Shaping a nanobody against a mycobacterial SnoaL-like protein

A tyrosine one place from the end of the target's chain is the landmark of this site, lying between a valine, a threonine and a methionine on one hand and phenylalanines and polar residues on the other. The target is a SnoaL-like domain-containing protein from the Mycobacterium simiae complex, possibly just one domain of it, and the binder is a 118-residue nanobody. All structures and outcomes here come from computation, not experiment.

Target sequence: MTELNHPQPQLVFDIVDTMDVDKLATLFAEGARVVFGNQAPYVGQEAIKRGAKDFFDTIAGLKHTLMRVWEVGDDTIAHVEATYQRKDGTEVSLPVATIYHTNGDGKIDDYRVFFDVTPIYM

Starting nanobody: QVQLVETGGGLVQPGGSLKLSCAASGSDSPFLLMGWYRQAPGKQRELVATMLYFGGTKSEDSVKGRFTISRDNAKNTVYLQMNSLKPEDTAVYYCNAILIPNVDENYWGQGTQVTVSS

In silico complex, binder last:
């Protein structure tokens, strides 16, 4: 896989920031696997959209600020600062590592989010 | 209509163990927080432990290391494993759940009695 065949991290996070589960799903291959923190994997388009909706429904807004990116073959590793707007009008920013693998069609087939979700709600 | 059904309370000797279970029904949305509060006679209801749908937990210092909270999200069920029980743990234990997206909606079970006595 070449750099040109990878979804660029800024584009990926801009799409995630829309909190639009249908736009989000366009990033992923049909049988893609998403791991969000310590949860069991979401496998396939419908599971990914349901998991994303469950999370997006708990917050009022989302913004990724890209800090650093490593690209190793078909894998992208992104260190971001994710800002979560809470429904009560406050916000919190957390460090997040996102690792994703891109297949030959330019779709993400493995996407992993490493972070501690607790400070958003507790 | 949301319902929370607690099971697993009872009488146990000091040093014993109990596992509480709370099954939630009546909502199409996940409960963001599920957990346990307790109330001893003459005292205010206090948090014991709570757990996020996404995995984070919080517990009272006096139960850390002895009580473990867990969830089965597919069953909308939260558990409290209580080990090394002490007489001070004697209380009515209440299940609590908060729905997504309205975090102000608190649902409570009827409570289950835990009695730790020789």
């Amino acid at each position: 896989m070449t750099e040109l065949n990878h979804p660029q991290p800024q584009l990926v996070f801009d799409i995630v920031d829309t909190m639009d589960v249908d736009k989000l799903a366009t990033l992923f291959a049909e049988g893609a696997r998403v791991v969000f923190g310590n949860q069991a994997p979401y496998v396939g388009q419908e599971a990914i959209k349901r998991g994303a909706k469950d999370f997006f429904d708990t917050i009022a807004g989302l913004k990724h600020t890209l800090m650093r990116v490593w690209e190793v073959g078909d894998d992208t590793i992104a260190h971001v600062e994710a800002t979560y707007q809470r429904k009560d009008g406050t916000e919190v920013s957390l460090p997040v590592a996102t690792i994703y693998h891109t297949n030959g069609d330019g779709k993400i087939d493995d996407y992993r989010v490493f972070f501690d979700v607790t400070p958003i709600y507790m | 209509q949301v319902q929370l059904v607690e099971t697993g309370g009872g009488l146990v000797q000091p040093g014993g163990s109990l596992k509480l279970s709370c099954a939630a029904s009546g909502s199409d949305s996940p409960f963001l927080l599920m957990g346990w509060y307790r109330q001893a006679p003459g005292k205010q209801r206090e948090l014991v432990a709570t757990m996020l749908y996404f995995g984070g937990t919080k517990s009272e210092d006096s139960v850390k290391g002895r009580f473990t909270i867990s969830r089965d999200n597919a069953k909308n069920t939260v558990y409290l494993q209580m080990n090394s029980l002490k007489p001070e743990d004697t209380a009515v234990y209440y299940c609590n759940a908060i729905l997504i997206p309205n975090v102000d909606e608190n649902y409570w079970g009827q409570g289950t009695q835990v009695t730790v006595s020789s």

Numbering runs sequentially along each chain and follows no antibody scheme. Each candidate is made from the best design so far and compared with it.

The binder's Pro30, in CDR1, rests on target Asp54. In CDR2, Leu52 lies against target Thr118, Tyr121 and Met122, and Gly56 grazes that threonine and methionine. Do Pro30Leu, Leu52Lys and Gly56Asp together make a weaker binder?

Yes, weaker by prediction, so the starting design stays. No reliable pose emerges. Placing charges beside a largely nonpolar patch may be costly, though the changes cannot be judged separately.

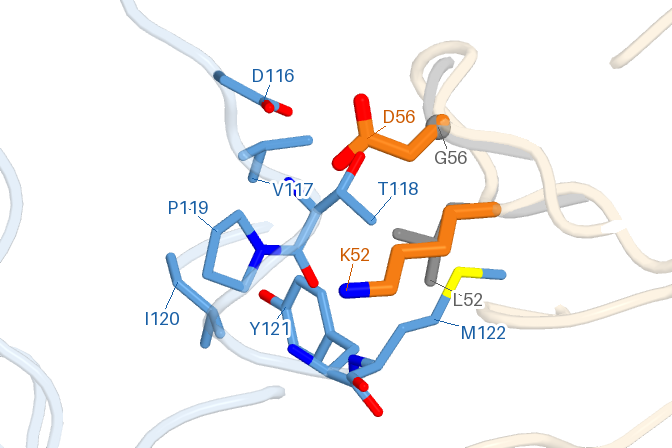
Leu52Lys and Gly56Asp, laid onto the earlier pose near target Thr118, Tyr121 and Met122, with old side chains gray, new ones orange and target residues blue. Dashes in these pictures mark polar contacts in a single prediction; only those that persist from model to model count as bonds in the text.

The binder's Phe54, in CDR2, nestles among target Phe36, Gln39, Phe55, Val117 and Tyr121, while Asn106 in CDR3 has no lasting contact. Any binding penalty from Phe54Trp with Asn106His?

None; the prediction is a bonus, and both are kept. The tryptophan gives up target Val117 but reaches Asp54 and Thr58, and makes a backbone hydrogen bond with Gln39. His106 stays clear of the target, so the larger ring filling an aromatic pocket is the likelier cause.

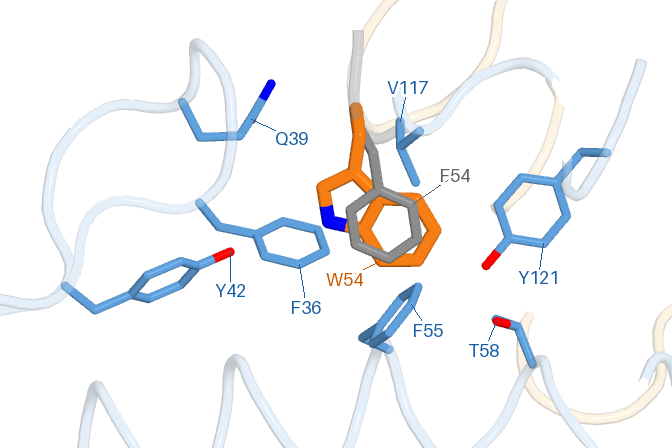
Phe54Trp among target Phe36, Gln39, Phe55 and Tyr121.

The binder's Leu52 now leans only on target Tyr121, and CDR3's Asn102 and Glu105 have no steady contacts. Gain, loss or no change from Leu52Ile, Asn102Asp and Glu105Lys?

A predicted gain, and all three carry forward. Ile52 covers target Val117, Thr118, Tyr121 and Met122, while the new charged residues stay out of contact. Binder Trp54 also gains a hydrogen bond to target Tyr42, and binder Ile100 meets target Asp54. Isoleucine's branching may fit this patch better, but its share is not isolated.

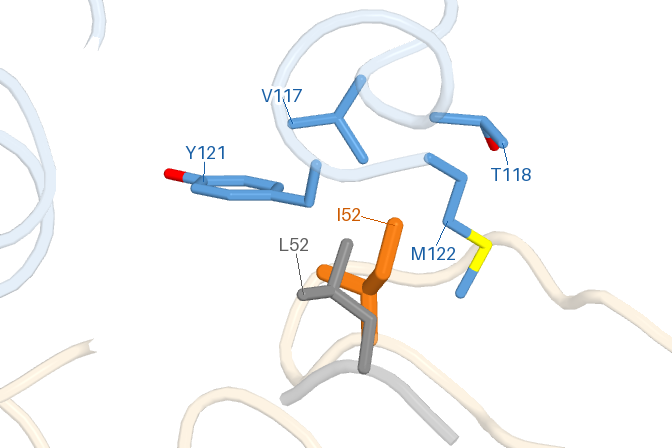
Leu52Ile beside target Val117, Thr118, Tyr121 and Met122.

With binder Ile52 on that patch and Trp54 in the aromatic pocket, might Ile52Glu and Trp54Arg weaken binding?

Yes, the candidate is predicted to be far weaker and is dropped. It has no dependable pose. Charged groups shed water reluctantly, and these mostly nonpolar surroundings probably offer little in return.

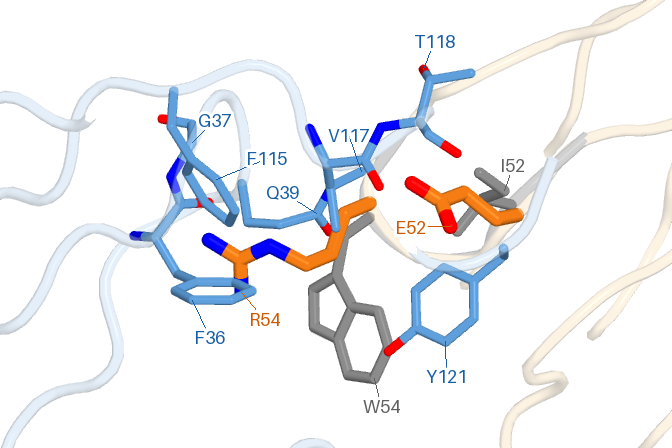
Ile52Glu and Trp54Arg, laid onto the earlier pose near target Phe36, Val117 and Tyr121.

Besides filling the pocket, binder Trp54 hydrogen-bonds with target Gln39 and Tyr42. Is there a penalty for Trp54Phe alone?

Yes, a large predicted penalty, so tryptophan stays. Phenylalanine keeps most of the packing and touches target Val117, but loses Thr58 and the hydrogen bonds, and binder Ile52 slips off Val117. Tryptophan's greater size and its ring NH, which phenylalanine lacks, plausibly both matter.

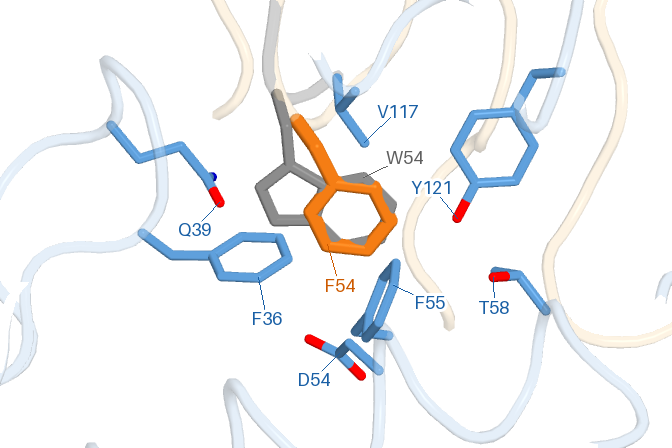
Trp54Phe among target Phe36, Gln39, Phe55 and Tyr121.

The binder's Pro101, in CDR3, sits against target Asp57 and makes a backbone hydrogen bond with target Lys87. Ile52 and Trp54 still occupy patch and pocket. Gain, loss or no change from Ile52Leu, Trp54Phe and Pro101Lys?

A large predicted loss, and none is kept. Leu52 misses target Val117, Phe54 holds only Gln39, Phe55 and Tyr121, and Lys101 merely brushes Asp57. Losing tryptophan could explain much of this, leaving the other changes' costs uncertain.

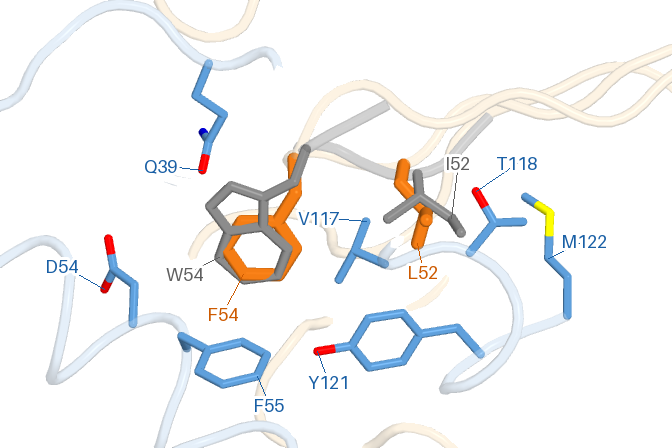
Ile52Leu and Trp54Phe near target Phe55, Val117 and Tyr121.

In the binder's CDR2, Tyr53 by now only skims target Gln39 and Tyr42, and Thr57 skims target Thr118 and Met122. Would Tyr53Lys with Thr57Ile make a weaker binder?

Not weaker; predicted to be stronger, in fact, and both are adopted. Lys53 packs against target Asp54, forms a salt bridge with it and makes a backbone hydrogen bond with Gln39. Binder Trp54 picks up target Val117, while Ile57 only grazes Thr118. Pairing opposite charges seems the likeliest benefit, although the changes arrive together.

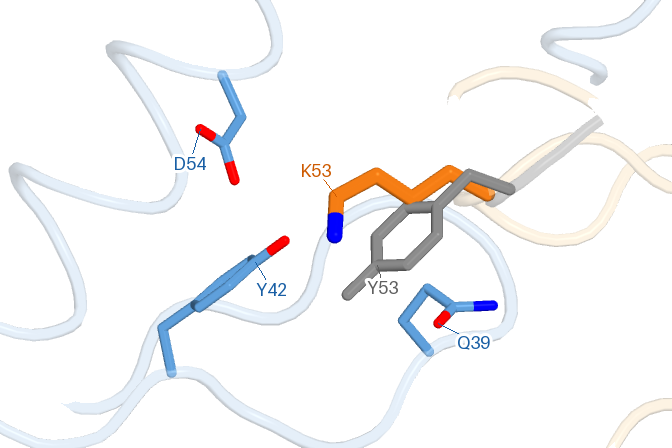
Tyr53Lys near target Gln39, Tyr42 and Asp54.

The binder's Gly56 makes only glancing contact with target Thr118. Any penalty from Gly56Arg?

Yes, a heavy one in the prediction, and glycine stays. No trustworthy pose is found. There may be no room for a side chain here, or the CDR2 turn may need backbone angles that glycine adopts most easily.

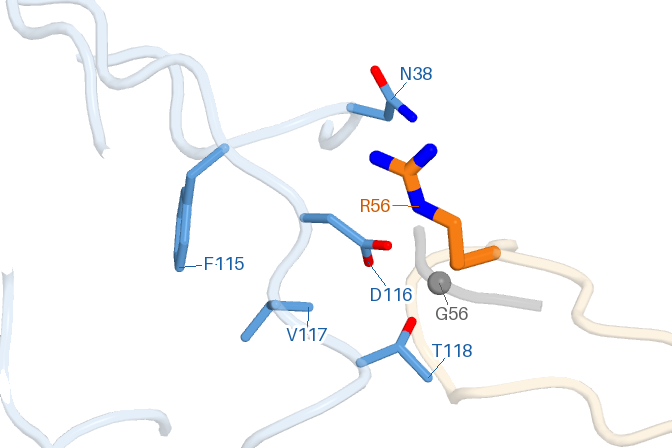
Gly56Arg near target Asn38, Phe115, Val117 and Thr118.

Binder Lys53 pairs with target Asp54, and its neighbor Trp54 fills the pocket and bonds to target Tyr42. Gain, loss or no change from Lys53Ser and Trp54Phe?

A large predicted loss, so the pair is discarded. The model cannot place this candidate with confidence. Serine cannot form a salt bridge, which may compound the cost of the smaller ring.

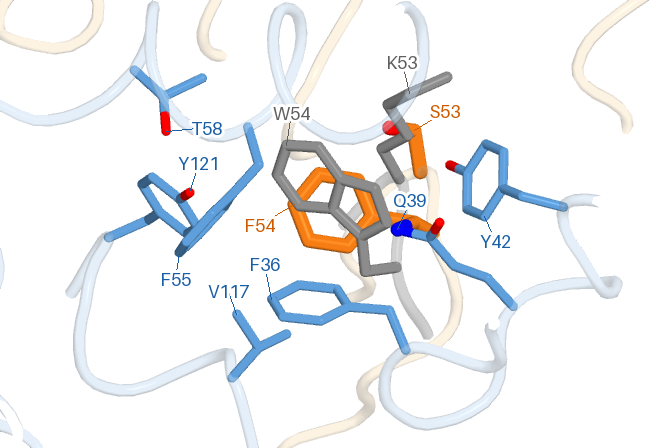
Lys53Ser and Trp54Phe near target Phe36, Gln39, Tyr42 and Phe55.

The binder's Ile100, in CDR3, lies on target Asp54 and Thr58 in a helix, and Gly56 still grazes target Thr118. Could Gly56Ala with Ile100Tyr weaken binding?

Yes, predicted binding is much weaker, and neither is retained. No convincing pose appears. Even a methyl group may disturb the turn at 56, or tyrosine may crowd the helix; this candidate cannot tell which.

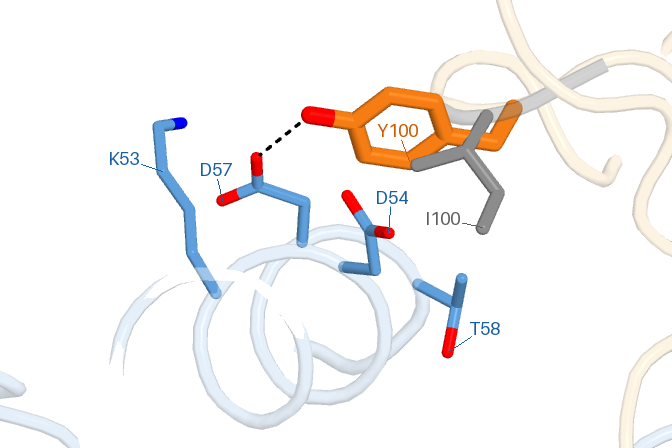
Ile100Tyr near target Lys53, Asp54, Asp57 and Thr58.

Farther along CDR3, binder Val103 touches target Thr58 and Lys87. Does Val103Gly carry a penalty?

Yes, a steep predicted penalty, so valine remains. Glycine has no lasting contact. Binder Lys53 also loses its packing on target Asp54, and binder Trp54 loses target Tyr42 and Val117. The valine probably braces CDR3 against the target and so helps seat CDR2.

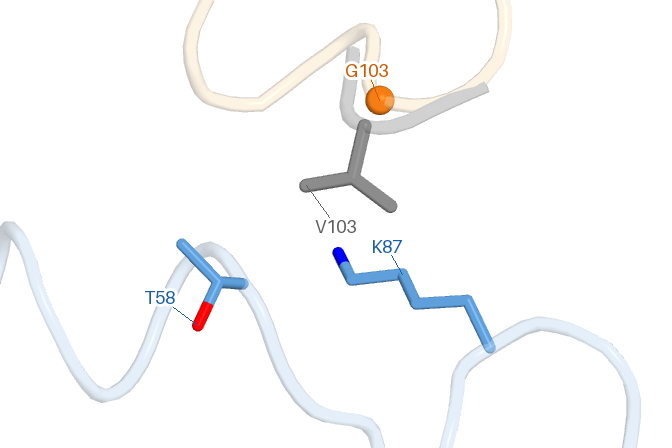
Val103Gly beside target Thr58 and Lys87.

The binder's Met51, in CDR2, has no steady contact with the target. Gain, loss or no change from Met51Leu?

A predicted gain, and leucine is kept, though it makes no steady contact either. Binder Trp54 gains a backbone-to-backbone hydrogen bond with target Asn38, and binder Ile57 a backbone hydrogen bond with target Thr118. Some packing goes: binder Leu32 and Trp54 leave target Thr58, and Ile52 leaves Val117. The effect seems indirect, perhaps a shift in how the loop is supported.

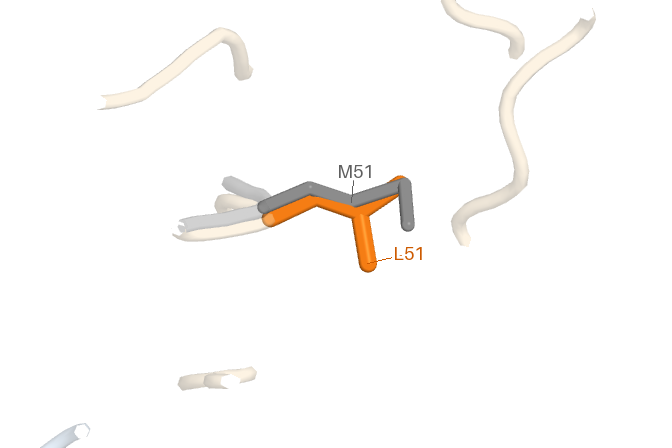
Met51Leu, with no target residue near enough to be drawn.

Binder Leu32, in CDR1, rests on target Tyr121, while Pro101 holds target Asp57 and Lys87. Do Leu32Met and Pro101Tyr make a weaker binder?

Yes, far weaker by prediction, and both are set aside. Met32 adds target Thr58, but Tyr101 scarcely reaches Asp57 and loses the Lys87 bond. Binder Pro30 leaves target Asp54, and the bonds from Trp54 to target Tyr42 and Ile57 to target Thr118 disappear. Proline's rigidity may have held CDR3 in shape, though the methionine could share the blame.

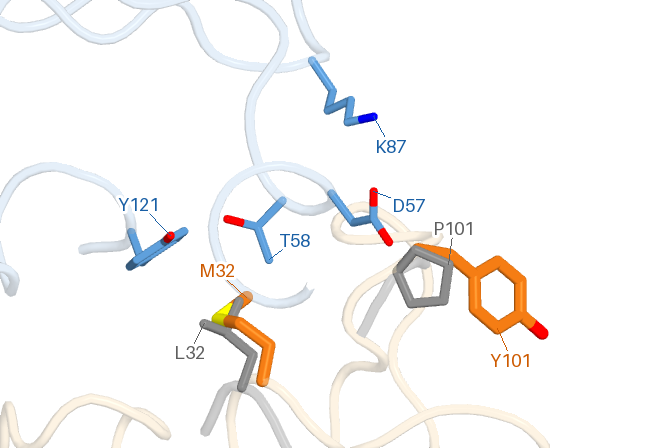
Leu32Met and Pro101Tyr near target Asp57, Thr58, Lys87 and Tyr121.

Binder Lys53 now packs against target Asp54 without a steady salt bridge, and Pro101 keeps its hold on target Asp57 and Lys87. Any penalty from Lys53Thr with Pro101Ala?

Yes, a predicted penalty, so neither carries forward. Thr53 only brushes target Gln39 and Val117, Ala101 has no steady contact, and binder Pro30 leaves target Asp54. Both changes give up contact with the helix's aspartates, and either could be responsible.

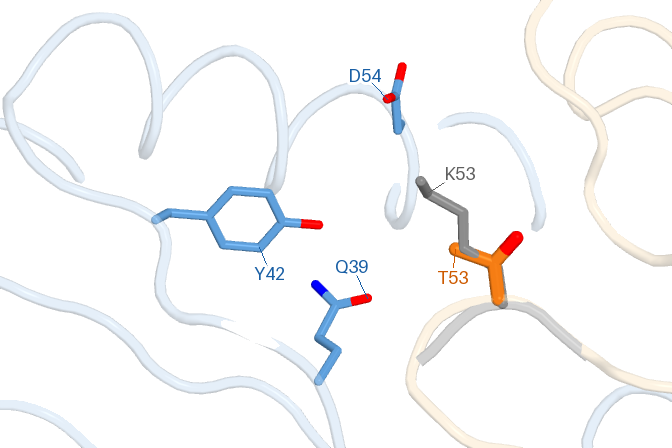
Lys53Thr near target Gln39, Tyr42 and Asp54.

Next to binder Lys53 on target Asp54, Trp54 now bonds with target Asn38, Gln39 and Tyr42. Gain, loss or no change from Lys53Tyr and Trp54Phe?

A large predicted loss, and the pair is dropped. Tyr53 hardly touches target Gln39 and Asp54. Phe54 packs widely but has none of those hydrogen bonds. Binder Leu32 gains target Thr58, while Pro30, Ile52 and Ile57 each lose contact with part of the target. Broad packing alone appears insufficient.

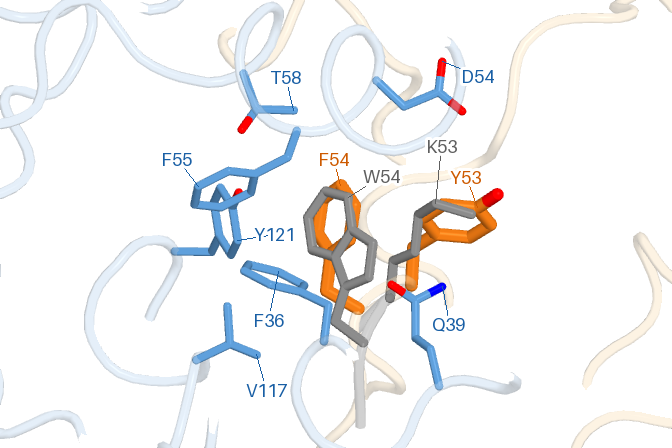
Lys53Tyr and Trp54Phe near target Phe36, Gln39, Asp54 and Tyr121.

Tyrosine, like tryptophan, is aromatic and can donate a hydrogen bond. With binder Trp54 filling the pocket and bonded to target Asn38, Gln39 and Tyr42, would Trp54Tyr weaken binding?

Yes, the prediction is far weaker, and tryptophan stays. Tyr54 keeps most of the packing and bonds to the backbone of target Phe55, but loses tryptophan's bonds, and binder Pro30, Ile52 and Ile57 again lose contacts. A donor evidently needs the right position, on a ring of the right shape.

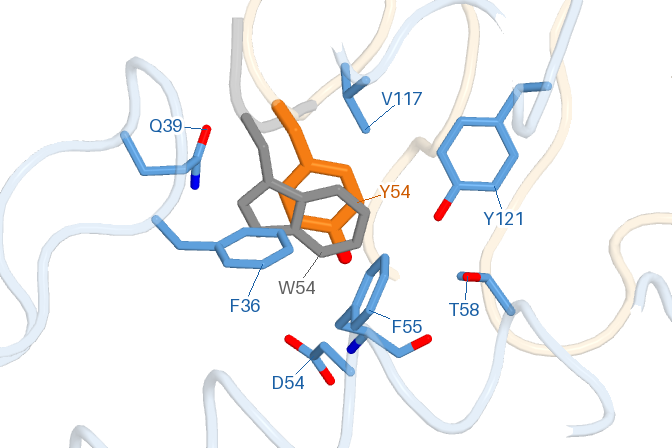
Trp54Tyr among target Phe36, Gln39, Phe55 and Tyr121.

The best design overall carries Met51Leu, Leu52Ile, Tyr53Lys, Phe54Trp, Thr57Ile, Asn102Asp, Glu105Lys and Asn106His. It is predicted to bind far better than the start, with a confidently modelled interface.

Final nanobody: QVQLVETGGGLVQPGGSLKLSCAASGSDSPFLLMGWYRQAPGKQRELVATLIKWGGIKSEDSVKGRFTISRDNAKNTVYLQMNSLKPEDTAVYYCNAILIPDVDKHYWGQGTQVTVSS

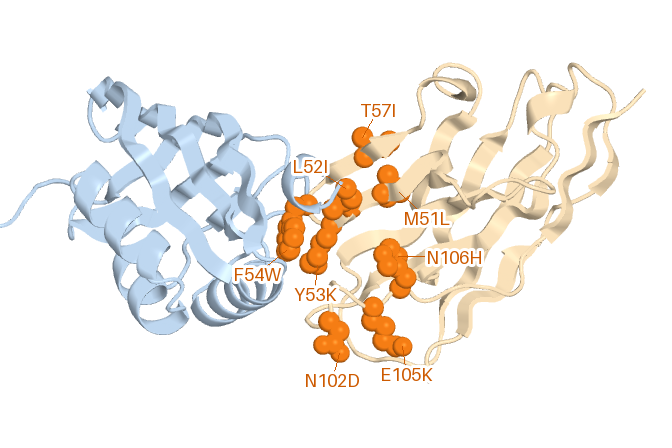
The whole final complex, with the target pale blue, the binder pale orange and side chains that differ from the start as orange spheres.

What does this target want from a binder?

Above all, the predictions favor tryptophan at binder position 54, packed among target Phe36, Phe55, Val117 and Tyr121 and hydrogen-bonded to Asn38, Gln39 and Tyr42. Beside it they favor isoleucine at 52 on target Thr118, Tyr121 and Met122, a lysine at 53 facing target Asp54, glycine at 56, and leucine at 51, apparently as support. In CDR3 they favor the compact, nonpolar Ile100, Pro101 and Val103 against target Asp54, Asp57 and Thr58, with the proline's backbone bonded to Lys87. The evidence is firmest at binder positions 51, 54, 56 and 103, which are tested singly.

The predictions argue against smaller rings at 54, arginine at 56 and removing the side chain at 103. Less directly, they also discourage charges at 52 or 54, any other side chain at 56, and replacing Lys53 or Pro101.